A methionine just beyond a pair of prolines marks this site on an endo-arabinase from Bacteroidota, next to a tryptophan and a partly hydrophobic group of strands. The binder is a 65-residue miniprotein with three helices. Every structure and binding effect here is computed, and none is measured.

Target sequence: MKKIFFLLLFSVSIGFAQSEEEAIIALLEKESATWRSGDIKAHADCWSIKPYSRILVSTQQGNSIDVPPAIMLNPPANMMGNGGTSKNSNYKMNINGANAWVSHDEESTTQEGITSYTYELRILEKIDGEWKLVGQSIHPRKIE

Starting binder: NDEEEDEEFFKEFQKFMEKFAKYVEKMMKGGEVDDEEEKELNEEFKKLMKKFPHNPFFDIFFHAR

At the outset, binder helix 1 runs along the target from Asn63 to Pro76. Helix 2 reaches target Pro76 and Met79, while helix 3 covers target Trp35, Met79 and the strands. Each round mutates the best binder so far, the parent sequence, and is compared with it.

In the Met17Leu/Phe20Tyr variant, the predicted interaction with the target is strengthened. Both positions lie in helix 1. Met17 touches only target Pro68, whereas branched Leu17 also reaches Val67, Ile71 and Met79. Tyr20 keeps the old ring's contacts with target Pro75 and Pro76 and adds hydrogen bonds to Asn74. Either mutation could be responsible, and both enter the parent sequence.

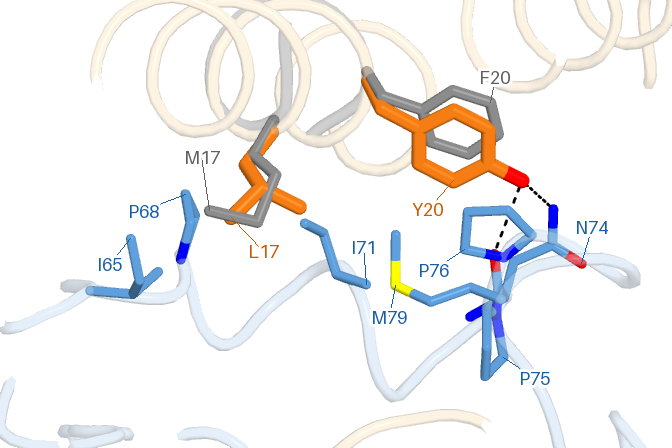
Met17Leu/Phe20Tyr near target Pro68, Ile71, Asn74 and Met79, with old side chains gray, new ones orange and target residues blue. Dashes in these pictures mark polar contacts in a single prediction; the description keeps to bonds found in a majority of the models.

In the presence of Ala21Lys/Pro56Gly/Ile60Lys, modelled binding appears greatly diminished. Lys21 still meets target Pro68. In helix 3, Gly56 loses a faint contact with target Gln61, and Lys60 trades packing on target Gln60 for a backbone hydrogen bond to Ser116. Charges near hydrophobic surface or a floppier helix may be costly, and the parent sequence stays.

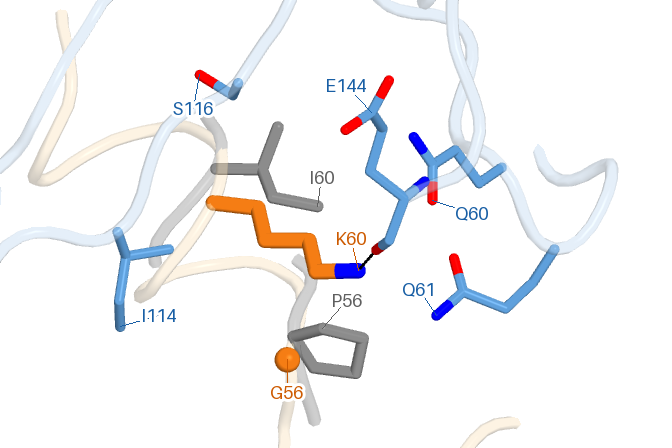
Ile60Lys and Pro56Gly with target Gln60, Gln61 and Ser116.

Introducing Glu25Gln/Glu38Pro is predicted to lower binding sharply. Gln25 only grazes target Ala70, against which Glu25 rests. Pro38 drops the hydrogen bond from Glu38 to target Asn74, and Tyr20 loses one there too. Proline may also distort helix 2. Both glutamates are retained.

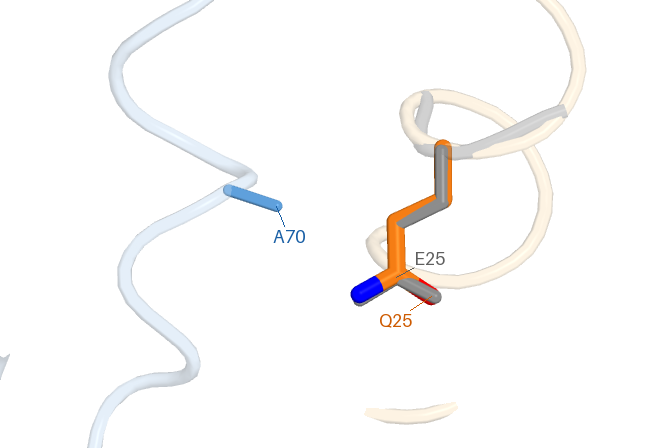
Glu25Gln beside target Ala70.

After Phe62Trp/Arg65Leu, the computed affinity is about the same. In helix 3, Trp62 keeps target Met79 and lies against Trp35 and Val67, without the earlier backbone bond to Trp35. Terminal Leu65 gives up salt bridges to target Glu31 and Glu120 but touches Trp35, Met72 and Ile138. Hydrophobic gains may offset polar losses, and the pair is not adopted.

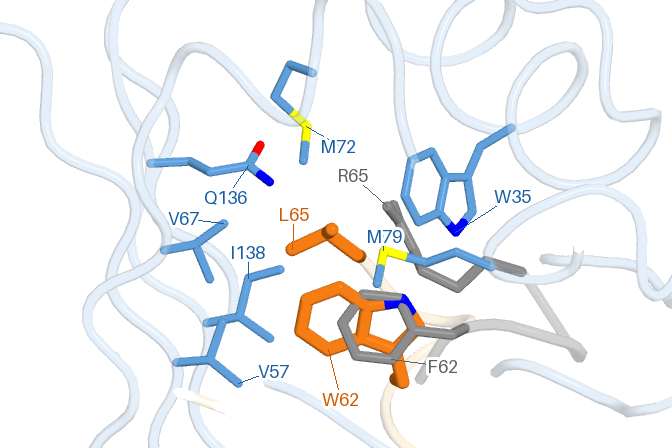
Arg65Leu/Phe62Trp near target Trp35, Met79 and Ile138, with the old binder laid onto the new pose.

In the Tyr20Arg variant, the predicted interaction is essentially preserved. Like tyrosine, arginine hydrogen-bonds to target Asn74 and lies against Pro76, while exchanging Pro75 for Ile71. A long, partly nonpolar side chain with a donor at its tip seems to suffice. Tyr20 stays.

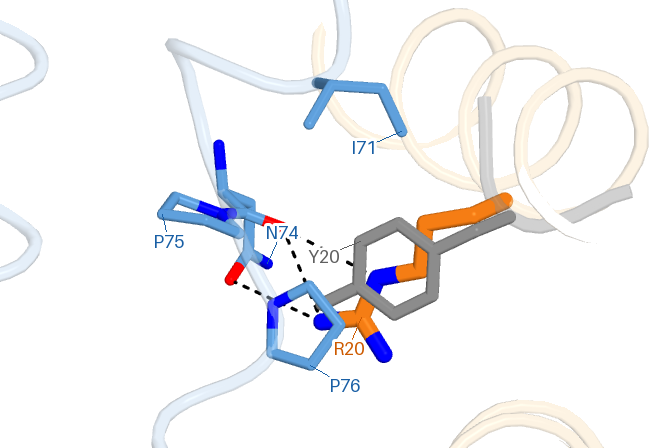
Tyr20Arg with target Ile71, Asn74, Pro75 and Pro76.

In the presence of Ala21Val/Phe45Ser/Ala64His, predicted binding appears severely diminished, and the complex cannot be placed reliably. In the parent sequence, Ala21 meets target Pro68, Phe45 in helix 2 covers target Asn78 and Met79, and the Ala64 backbone bonds to target Ser108. Crowding at either alanine or loss of the ring could be responsible. All three mutations are dropped.

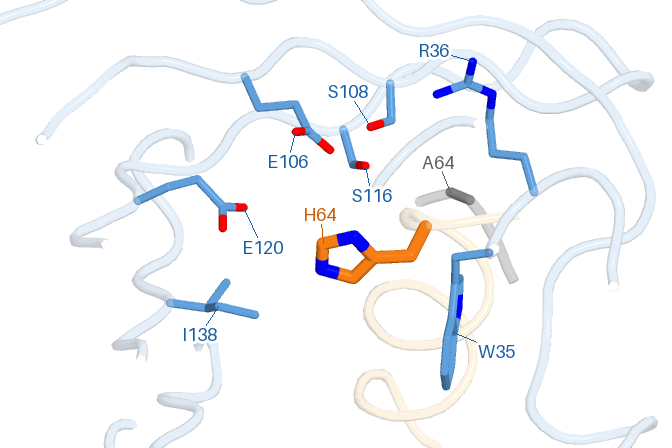
Ala64His near target Arg36, Ser108 and Ser116, with the variant laid onto the earlier pose.

Introducing Glu5Arg/Glu18Asp/His63Lys is expected to raise binding. Position 5 stays clear of the target, and position 18 only brushes target Pro68. In helix 3, His63 has only faint contacts, whereas Lys63 hydrogen-bonds to the backbone of target Met80 and rests on Gly81. Binder Phe16 and Phe58 also gain target Met79. The lysine's reach is a plausible but untested cause, and all three are carried forward.

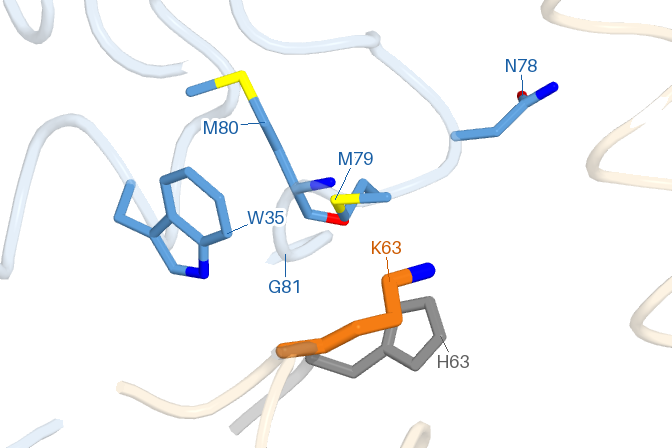
His63Lys beside target Met79, Met80 and Gly81.

After Leu17Ala, the predicted affinity is lower. Of the patch formed by target Val67, Pro68, Ile71 and Met79, alanine reaches only Pro68, and the binder shifts. A methyl group is probably too small to fill this hydrophobic space, so Leu17 stays.

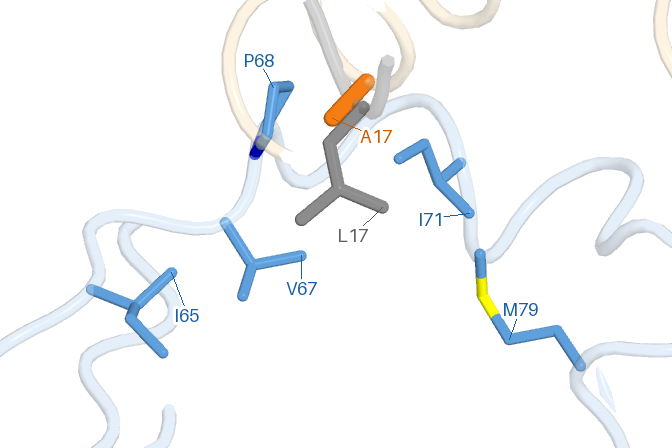
Leu17Ala facing target Val67, Pro68, Ile71 and Met79.

In the Ala21Gly variant, the modelled interaction is strengthened. Ala21 presses against target Pro68 and Ile71, which glycine merely skims, and binder Tyr20 now reaches Ile71. Glycine usually destabilizes a helix, but here it may let helix 1 settle closer, consistent with the poor showing of the variants containing Lys21 or Val21. Gly21 joins the parent sequence.

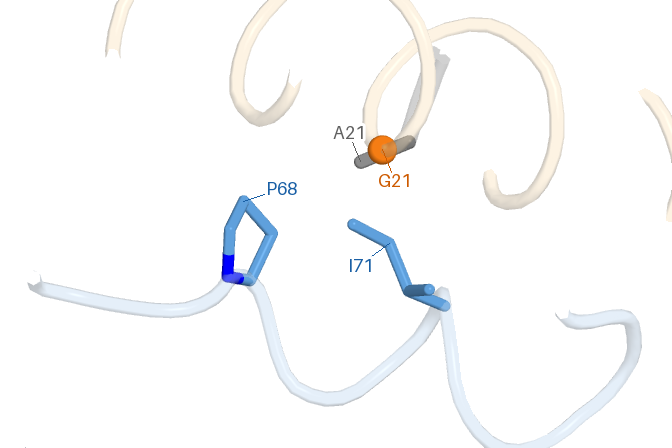
Ala21Gly opposite target Pro68 and Ile71.

In the presence of Ala64Leu, computed binding appears diminished. Leucine touches target Ser108, Thr109, Thr110 and Ser116 but loses the backbone bond to Ser108, and binder Phe16 and Phe58 leave target Met79. Bulk seems ill suited to this polar surface, as the His64 variant also hints. Ala64 is kept.

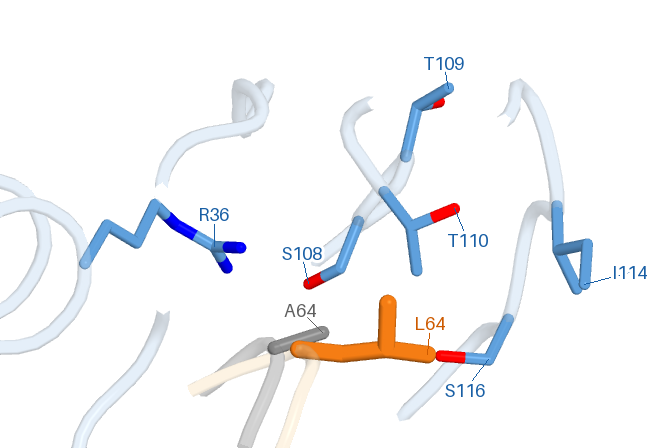
Ala64Leu among target Ser108, Thr109, Thr110 and Ser116.

Introducing Pro53Ala is predicted to leave binding intact. Neither residue at this binder loop position makes lasting contact with the target, which probably explains the tolerance. The parent sequence is unchanged.

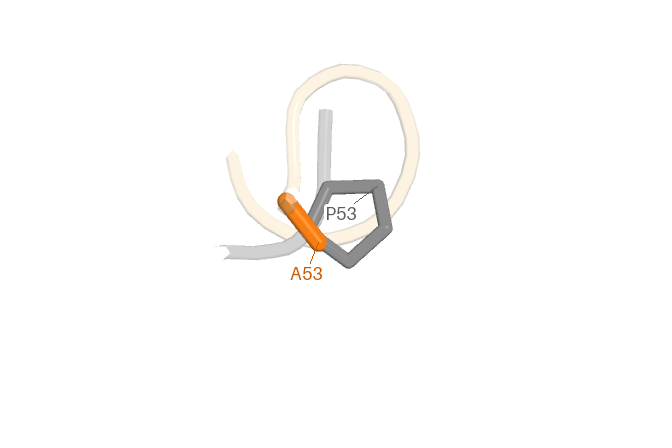
Pro53Ala, with no target residue close enough to be drawn.

After Asp6Asn/Met28Leu/Phe45Leu, the expected affinity is lower. Asn6 in helix 1, where aspartate hardly reaches target Gln61, settles against it and bonds to Asn63. Leu28 keeps target Leu73, and Leu45 adds target Pro76 to Asn78 and Met79. However, binder Phe10 loses target Gln61, and Phe16 and Phe58 lose target Met79. The set is dropped.

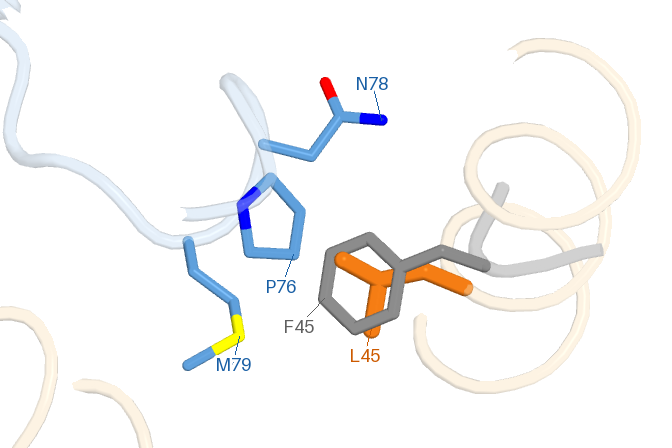
Phe45Leu with target Pro76, Asn78 and Met79.

In the variant with Asp6Asn alone, the predicted interaction is weakened. The hydrogen bond to target Asn63 forms again, while binder Phe10 loses target Gln61, and Phe16 and Leu17 lose target Met79. The new bond may draw helix 1 away from better packing. This mutation could account for the previous round's decline, and Asp6 stays.

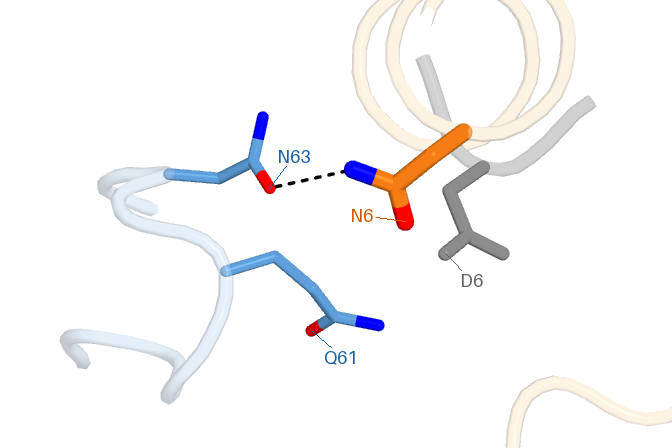
Asp6Asn beside target Gln61 and Asn63.

In the presence of Tyr20His/Phe57Tyr/Phe58Ser, modelled binding appears far weaker, with no dependable arrangement of the complex. Histidine may be too short to reach target Asn74 as tyrosine and arginine do. In helix 3, Tyr57 adds a hydroxyl where Phe57 covers target Val57, Thr59 and Ile65, and Ser58 removes a ring from target Met79. The effects cannot be separated, and none is adopted.

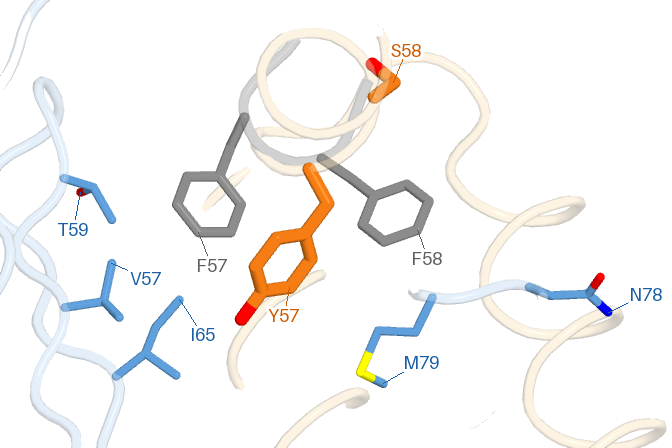
Phe57Tyr/Phe58Ser near target Val57, Ile65 and Met79, with the variant laid onto the earlier pose.

Introducing Phe10Tyr/Val24Ile is predicted to lower binding. In helix 1, Tyr10 keeps target Thr59, Asn63 and Ile65 and turns packing on Gln61 into a hydrogen bond. Ile24 meets target Ala70 and Asn74 just as valine does. These local contacts do not explain the decline, though binder Phe16, Leu17 and Phe58 all leave target Met79. The parent sequence stands.

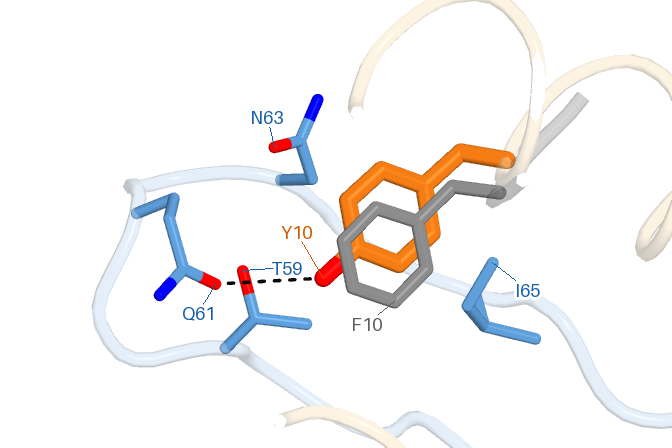
Phe10Tyr with target Thr59, Gln61, Asn63 and Ile65.

After Asp6Ser/Phe10Lys, the computed affinity is lower. Ser6 moves onto target Gln61, while Lys10 loses target Thr59 and Gln61, keeps Asn63 and Ile65, and bonds to the Ser64 backbone. The binder shifts, and Phe16 and Leu17 again leave target Met79. A flexible, charged chain may cover these strands less well than a flat ring. Neither mutation is kept.

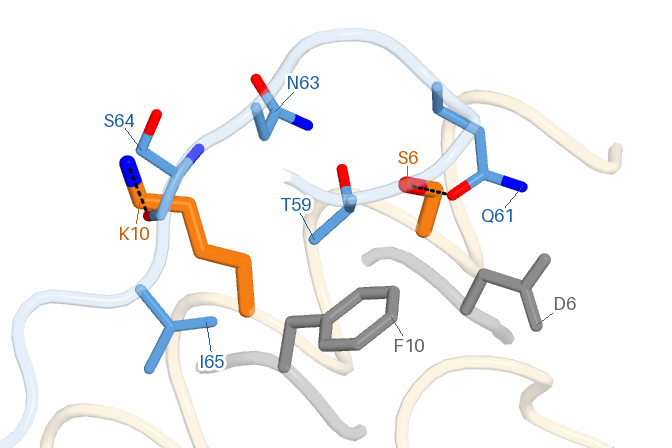
Phe10Lys/Asp6Ser near target Gln61, Asn63, Ser64 and Ile65.

The best design carries Glu5Arg/Met17Leu/Glu18Asp/Phe20Tyr/Ala21Gly/His63Lys. It is predicted to bind far better than the starting binder, with a confidently modelled interface.

Final binder: NDEERDEEFFKEFQKFLDKYGKYVEKMMKGGEVDDEEEKELNEEFKKLMKKFPHNPFFDIFFKAR

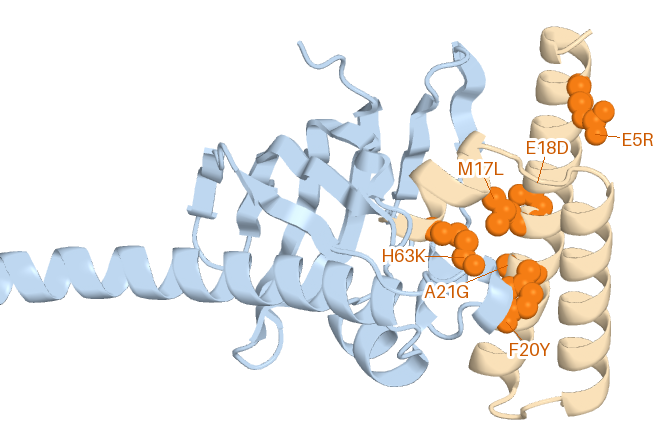
The final complex, with the target pale blue, the binder pale orange and side chains that differ from the start as orange spheres.

The predictions favor a hydrophobic enclosure of target Met79 by binder Phe16, Leu17, Phe45, Phe58 and Phe62. Along helix 1, they favor leucine over alanine at 17, tyrosine or arginine at 20 to reach target Asn74, and glycine at 21 against target Pro68 and Ile71. The best model also keeps binder Phe10, Phe57 and Phe61 on the target strands and Glu38 bonded to target Asn74. At the binder's tail, the favored arrangement has Lys63 reaching the target Met80 backbone and a small residue at 64 beside target Ser108. Arg65 pairs with target Glu106 and Glu120, although leucine there is tolerated alongside Trp62.

The predictions disfavor bulk at binder positions 21 and 64 and, less certainly because other mutations accompany them, proline at 38 or serine in place of the rings around target Met79. They also disfavor new hydrogen bonds from binder positions 6 and 10, which repeatedly coincide with lost packing on that methionine.